Q: An isoleucine on a short helix sits at the heart of this site, on a KaiC-like domain-containing protein from Methanomicrobiales. How does a 67-residue minibinder fit around it?

The target sequence: MGEYFTSEDLAEKRIFLVLSAATALRENNARIVMEMTAQGYGVIVITTSYPCAVLRSVYTKHGIDLDRISFIDTITTFALGSTPGHDPQCWYVNNPSNLTDIGIAVSELLKQHTDQKTCILIDSVSTMLIYLSSVNISKFIHFVSNKLRLMDIAGIFLAVEKGLDPLLMTQLTTFADSTIEMLDP

The starting binder: SKEYLTEEDFELARQIFRKLVKKASIELKDKSPEKKLESFIKIKDFVMSLIIQLVEKEELKEILKSV

Structure prediction before any mutation:
């Protein structure tokens, strides 16, 4: 059984940096969500890697309770050039570089989850580098980290172990209360 | 091999990504949303793979700069 997020750590810590092999990002996303939902958390998934439809399929295969999941989908509208029909689980943002609208979506979804334990998962900080400079990513992650700490909400930032520039890696490590290595396949 | 990429390396990857997405948008203009999304994911995954290979193989930078 995966025990990456112990009840003791979740009681005492808020911001977790998770390091993954690039080839395991999608599986490790599912492992994180499975472990958090099993502990009674609702999970808001900010995806810059895959559209919510793909992740929903992955979660179904792992037996994850989809009623606990909300998505901030930054990919679908960008890829299609238009926003698909309404989906109560998906908050669409027009592209993954629109950090202002991602921040708004986070704030609005957190208001809706006031009566259950909630965590934010960013999948992934590394994929954001295709769309955004390291400086802007660091500013955004710092902003989200501070917001989550003030609201007493857990934040999980998924990143590839290799390939990040040294400054961004240092900043992510500094923002986090702990770093978890999910390097096994 | 080096452990990290520079902002210049990432800007090269962003340029390749933008070129491929633009090309795909033209070629898939009349295709289904499912096909467009599949192509976008493939391009994103390809560019992420290139980023990882750039960490391991310096010679790839010269090839990619000629694109």
């Amino acid at each position: 059984m995966g025990e990456y997020f112990t009840s003791e750590d979740l009681a005492e810590k808020r911001i977790f940096l998770v390091l993954s092999a690039a080839t395991a990002l999608r599986e490790n996303n599912a492992r994180i969500v499975m472990e958090m939902t099993a502990q009674g958390y609702g999970v808001i998934v900010i995806t810059t890697s895959y559209p919510c439809a793909v992740l929903r399929s992955v979660y179904t295969k792992h037996g994850i309770d989809l009623d606990r999941i909300s998505f901030i989908d930054t990919i679908t509208t960008f890829a299609l050039g238009s926003t698909p029909g309404h989906d109560p689980q998906c908050w669409y943002v027009n592209n993954p570089s629109n950090l202002t609208d991602i921040g708004i979506a986070v704030s609005e979804l957190l208001k809706q989850h006031t009566d259950q334990k909630t965590c934010i998962l960013i999948d992934s900080v590394s994929t954001m580098l295709i769309y955004l400079s390291s400086v802007n990513i660091s500013k955004f992650i710092h902003f989200v980290s501070n917001k989550l700490r003030l609201m007493d909400i857990a934040g999980i930032f998924l990143a590839v172990e290799k390939g990040l520039d040294p400054l961004l890696m240092t900043q992510l490590t500094t923002f986090a209360d702990s770093t978890i290595e999910m390097l096994d396949p | 091999s080096k452990e990290y990429l520079t902002e210049e390396d990432f800007e090269l990857a962003r340029q390749i990504f933008r070129k491929l997405v633009k090309k795909a948008s033209i070629e898939l203009k009349d295709k289904s949303p499912e096909k467009k999304l599949e192509s976008f994911i493939k391009i994103k995954d390809f560019v992420m793979s290139l980023i990882i290979q750039l960490v391991e193989k310096e010679e790839l930078k010269e090839i990619l700069k000629s694109v």

A: The structures and outcomes here all come from computation, and none is an experimental measurement. That isoleucine is target I130, surrounded by R14 and F17 from the binder's first helix and V47 and M48 from its second. Binder F40 lies against target I75, F78 and A79, while binder R14 and K44 form hydrogen bonds to the target's backbone. Each variant mutates the best binder so far, the baseline, and is compared with it.

Q: What does F10->Y + L54->K do?

A: Predicted affinity increases greatly, and this variant becomes the baseline. In the first helix, Y10 keeps the ring contact with target L129 and adds a hydrogen bond to the backbone of target D165, using a hydroxyl that phenylalanine lacks. In a loop, L54 has no stable partner, and K54 only grazes target K162. The new hydrogen bond is a plausible cause, though the two mutations are not separated.

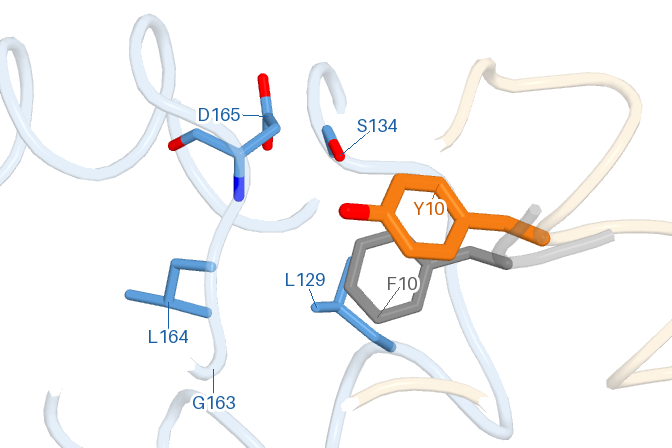
F10->Y near target L129, G163 and D165, with the old side chain gray, the new one orange and target residues blue. Here and below, any dashes link polar atoms that lie close in one sampled model; the description keeps to bonds found in a majority of the models.

Q: How about K36->Q + F40->Y?

A: It ranks about the same, so the baseline stays. Both positions are in the second helix. Q36 rests on target L80 as the lysine does. Y40 keeps target I75, F78 and A79 and adds a hydrogen bond to target Y131. A polar group gives up water to make such a bond, which may explain the lack of net gain.

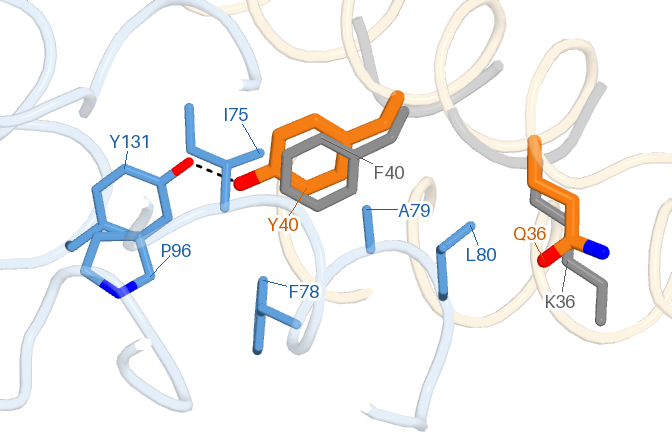
F40->Y and K36->Q with target I75, F78, A79, L80 and Y131.

Q: And F17->I + K44->I + V47->Y?

A: This variant is predicted to bind far worse and is dropped. I17 keeps target I130 but loses the aromatic target residues F78 and Y131. I44 also keeps only I130, giving up target T127 and the hydrogen bond to the backbone of target S49. Y47 extends from target I130 to L129, which apparently cannot make up for those losses.

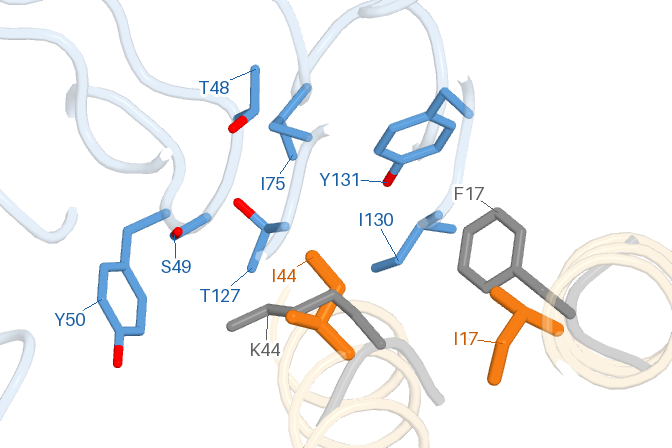
K44->I and F17->I with target S49, T127, I130 and Y131.

Q: What happens with R14->L + K44->Y?

A: It ranks far worse, and neither mutation is kept. In the baseline, R14 bonds to the backbone of target L129 and L132, and K44 to that of target S49. The variant cannot be placed reliably on the target, so its contacts are unknown, and blaming the loss of those anchors is only an inference.

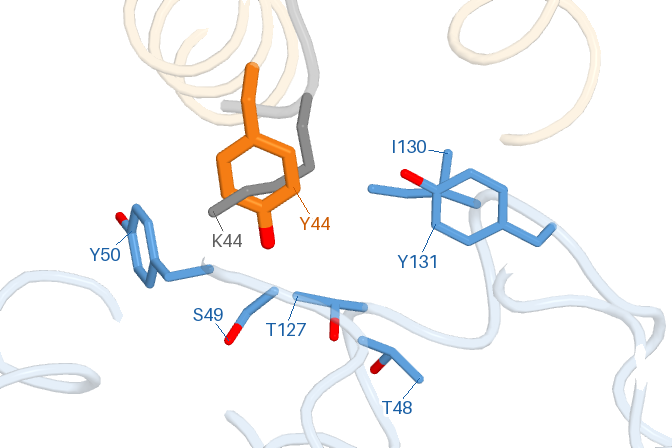
K44->Y with target S49, Y50, T127 and I130.

Q: What comes of E7->I + M48->L?

A: Predicted affinity is essentially unchanged, and so is the baseline. In the first helix, I7 loses the glutamate's contact with target S133. L48 only brushes target S126, T127 and I130, where methionine fits closely. Meanwhile binder R14 gains packing against target Y131 and L132, and binder I51 against target L129, perhaps compensating.

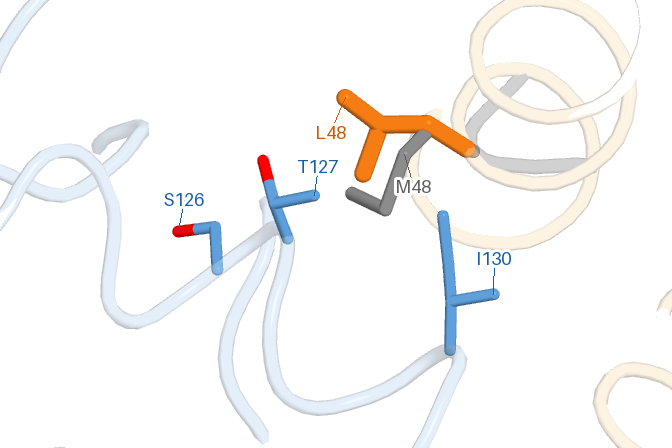
M48->L with target S126, T127 and I130.

Q: How does R14->I + K44->R + I52->M fare?

A: The combination is predicted to diminish binding sharply and is set aside. I14 cannot make arginine's hydrogen bonds and hardly reaches target I130, and binder Y10 loses its bond to target D165. These losses seem to outweigh the additions: R44 bonds to the backbone of target T48 as well as S49, and M52, in the second helix, touches target G163 as well as V160.

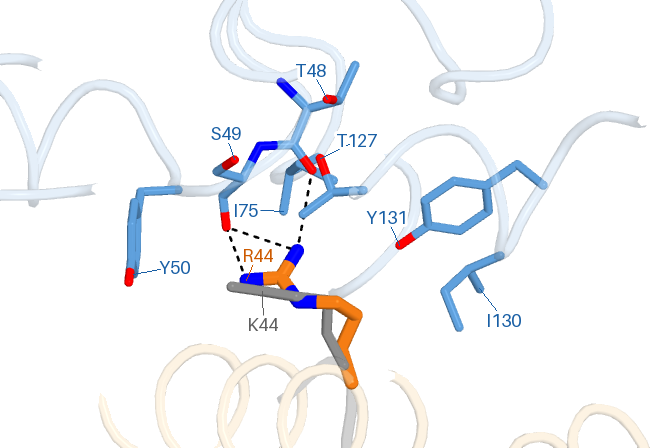
K44->R with target T48, S49, I75, T127 and I130.

Q: What about K36->E + K44->R?

A: It ranks worse, leaving the baseline in place. The contacts do not explain why: E36 still lies on target L80, and R44 keeps lysine's partners, including the bond to target S49. Either the charge reversal at 36 or the bulkier tip at 44 could be responsible.

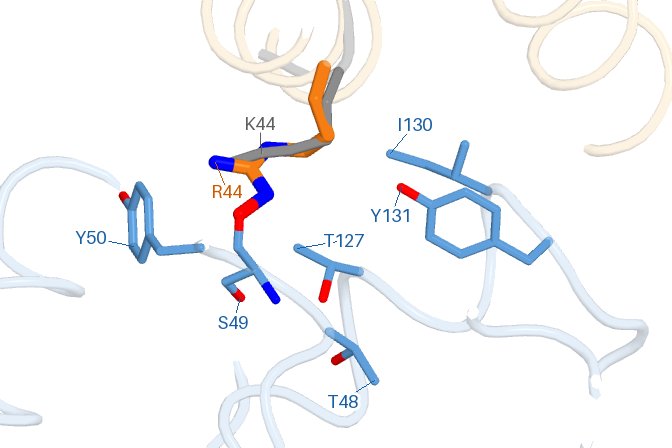
K44->R with target S49, Y50, T127 and I130.

Q: And R14->N + F40->R + I51->P?

A: Predicted affinity decreases steeply, so none carries forward. The binder sits differently, with neither N14 nor R40 holding a lasting contact. Position 51 moves from the fringe of target L129, I130 and G163 to lie against target R26 and Y50. Asparagine is probably too short for arginine's role, a charge suits the hydrophobic patch at 40 poorly, and proline may distort the second helix.

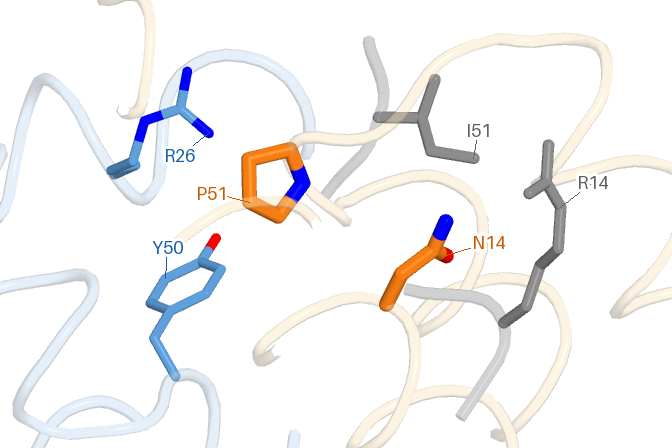
I51->P and R14->N with target R26 and Y50, the old binder laid onto the new pose.

Q: What does V21->F + P33->D + V55->P do?

A: It is predicted to boost binding, and all three mutations join the baseline. V21, in the first helix, makes no stable contact, whereas F21 reaches target F78 and A79, a nonpolar surface well suited to a ring. D33 touches target L80 as the proline does, and loop position 55 stays off the target. Binder I52 also picks up target K162. The new ring is the most visible explanation, but its companions may help by shaping the binder.

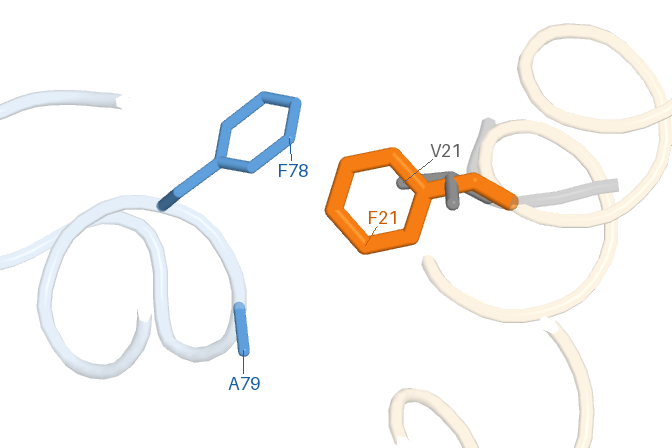
V21->F with target F78 and A79.

Q: How about F21->L + M48->N?

A: This pair is predicted to bind worse and is not kept. L21 holds target F78 but loses A79. The shorter, polar N48 leaves target S126 and only skims I130. Binder Y10 also loses target D165, and binder F17 loses target F78, suggesting a looser fit along the interface.

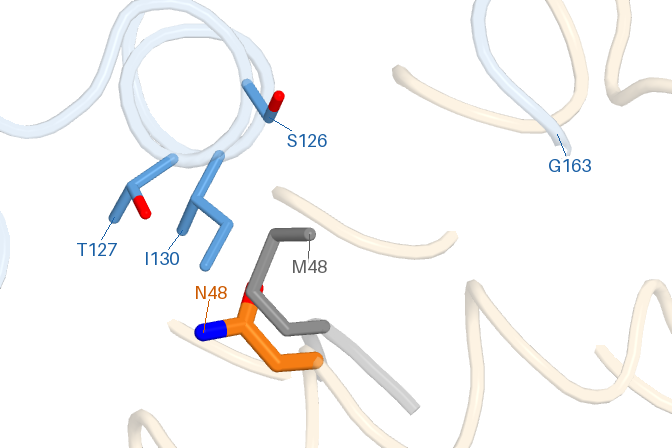
M48->N with target S126, T127, I130 and G163.

Q: What happens with F21->Y + L37->H + F40->W?

A: It ranks worse, and the baseline holds. All three positions keep their partners and add interactions. Y21 bonds to the backbone of target F78 and A79, H37 in the second helix adds target T76 to P51 and L80, and W40 reaches target S49 and bonds to Y131. The contacts alone do not account for the decline, though crowding or the cost of burying polar groups might.

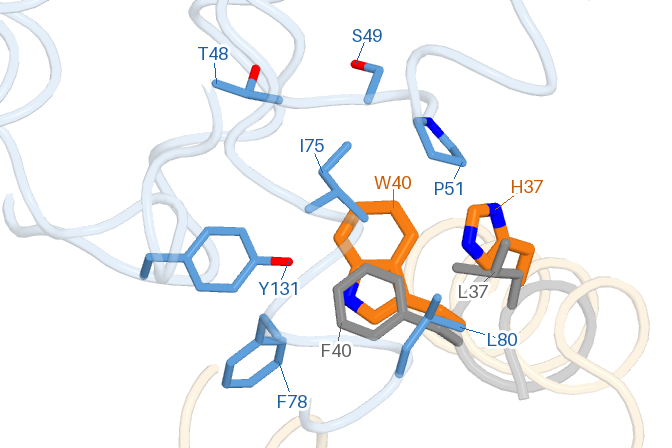
F40->W and L37->H with target S49, P51, I75, F78, L80 and Y131.

Q: And R14->W + D33->V + F40->I?

A: Predicted affinity decreases greatly, and the variant is discarded. W14 lies against target I130 and Y131 but makes none of arginine's bonds to the backbone of target L129 and L132. V33 and I40 keep their predecessors' partners, while binder Y10 loses its bond to target D165. Added bulk at 14 seems a poor substitute for hydrogen bonding, although losing the ring at 40 may matter too.

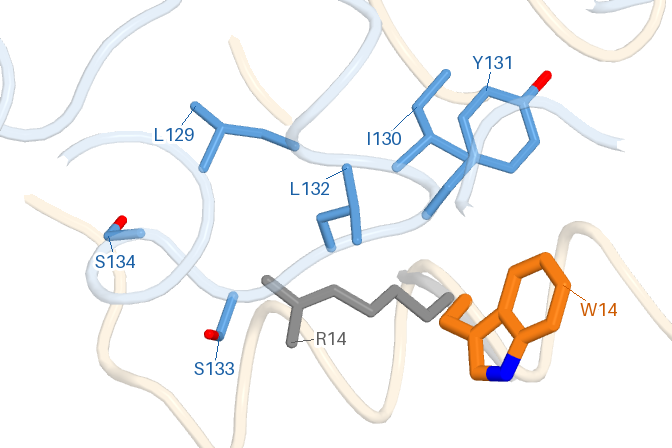
R14->W with target L129, I130, Y131 and L132.

Q: What comes of Y10->P + K44->P?

A: It is predicted to bind far worse and goes no further. P10 still touches target L129 but loses D165. P44 gives up target S49 and T127 for glancing contact with I130 and Y131. Binder Y4, F21 and I52 shed contacts as well. Proline lacks the backbone hydrogen that helices rely on, so both helices may be disturbed.

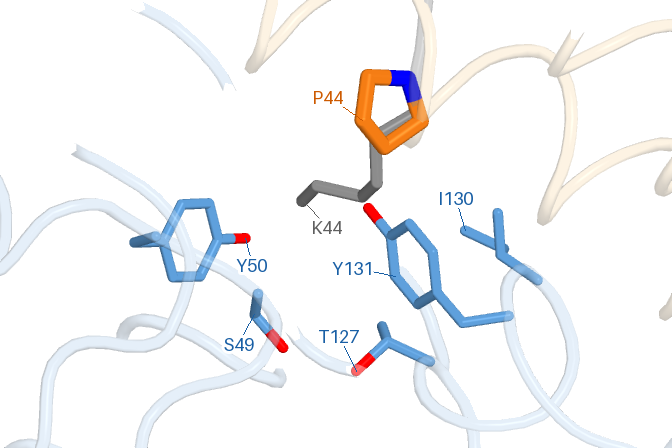
K44->P with target S49, T127, I130 and Y131.

Q: How does F17->G + F21->V + L60->I fare?

A: These mutations are predicted to diminish binding, so they are left behind. G17 loses target F78, I130 and Y131, and V21 loses target F78 and A79. Position 60, in the third helix, has no regular target contact with either side chain. Removing both rings probably leaves the patch around target F78 poorly covered, and glycine may also weaken the helix.

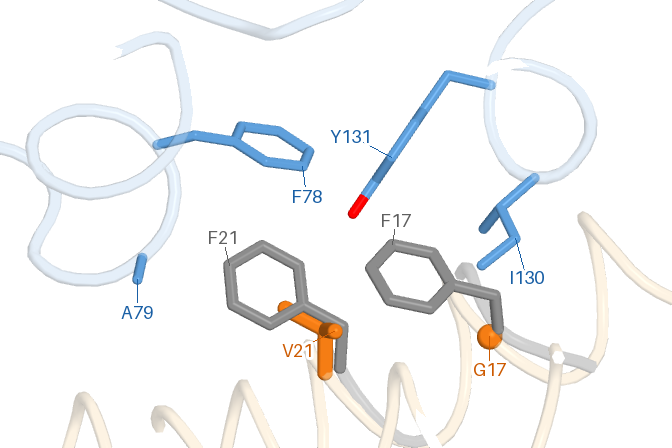
F17->G and F21->V with target F78, A79, I130 and Y131.

Q: What about F17->A + L60->I?

A: It ranks roughly level with the baseline, which is retained. A17 has only a faint contact with target I130 in place of the ring's broad packing, and I60 remains off the interface. Binder F21, however, trades target A79 for Y131, one of the partners F17 leaves. The ring at 17 may therefore be dispensable when F21 can cover for it.

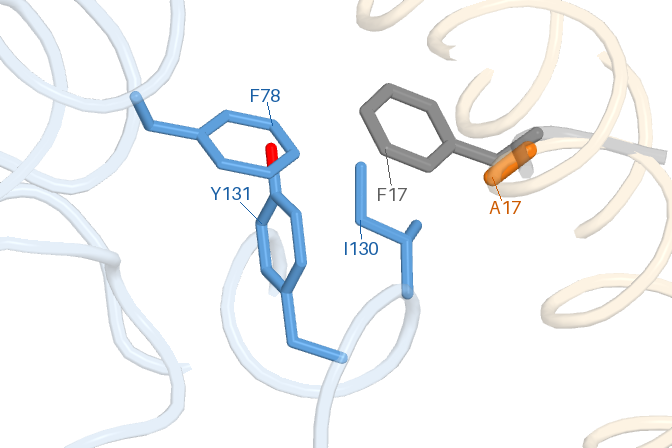
F17->A with target F78, I130 and Y131.

Q: And F21->W + I51->R + I52->T?

A: Predicted affinity decreases, and the baseline stands. W21 keeps target A79 but loses F78. R51 leaves target G163 to lie on L129 and bond to the backbone of S126, while T52 exchanges target V160 and K162 for A22. Binder E7 and Y10 gain hydrogen bonds, and binder K54 loses its bond to the backbone of target K162. The new polar contacts apparently do not repay the lost packing.

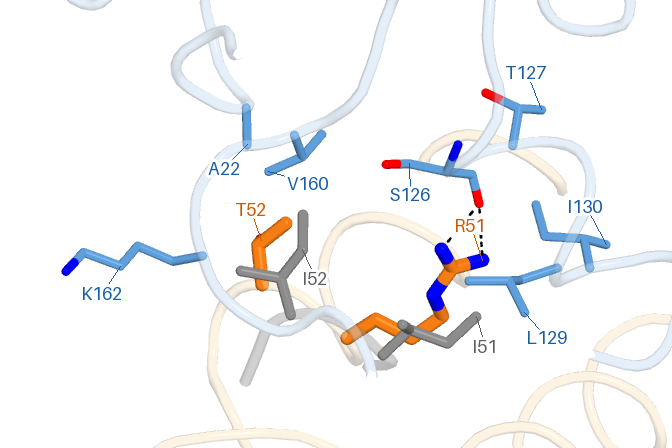
I51->R and I52->T with target A22, S126, L129, V160 and K162.

Q: Which design comes out best overall?

A: The one carrying F10->Y + V21->F + P33->D + L54->K + V55->P. It ranks far better than the start, and its interface is predicted with confidence.

Its sequence: SKEYLTEEDYELARQIFRKLFKKASIELKDKSDEKKLESFIKIKDFVMSLIIQKPEKEELKEILKSV

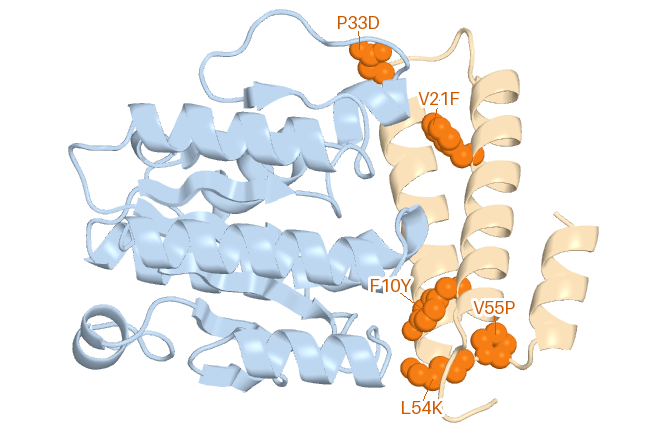
The final complex, with the target pale blue, the binder pale orange and side chains that differ from the start as orange spheres.

Q: So what does this target want from a binder?

A: The predictions favor nonpolar packing combined with hydrogen bonds to the target's backbone. Those bonds come from binder Y10 to target D165, binder R14 to target L129 and L132, binder K44 to target S49, and binder K54 to target K162. Every variant replacing R14 or K44 ranks worse, although other mutations always accompany the change.

For packing, they favor phenylalanine at binder 21 and phenylalanine or tyrosine at 40, against target F78 and A79. Hydrophobic side chains suit binder 37 and 41 near target P51, binder 47 and 48 over target I130, and binder 52 beside target V160. Leucine appears tolerated at 48, as does alanine at 17 when F21 is present.

They argue against prolines within the contacting helices, removing the rings at 17 and 21 together, and polar replacements at the hydrophobic positions. Extra contacts alone are a poor guide, since several variants add hydrogen bonds without any rise in predicted affinity.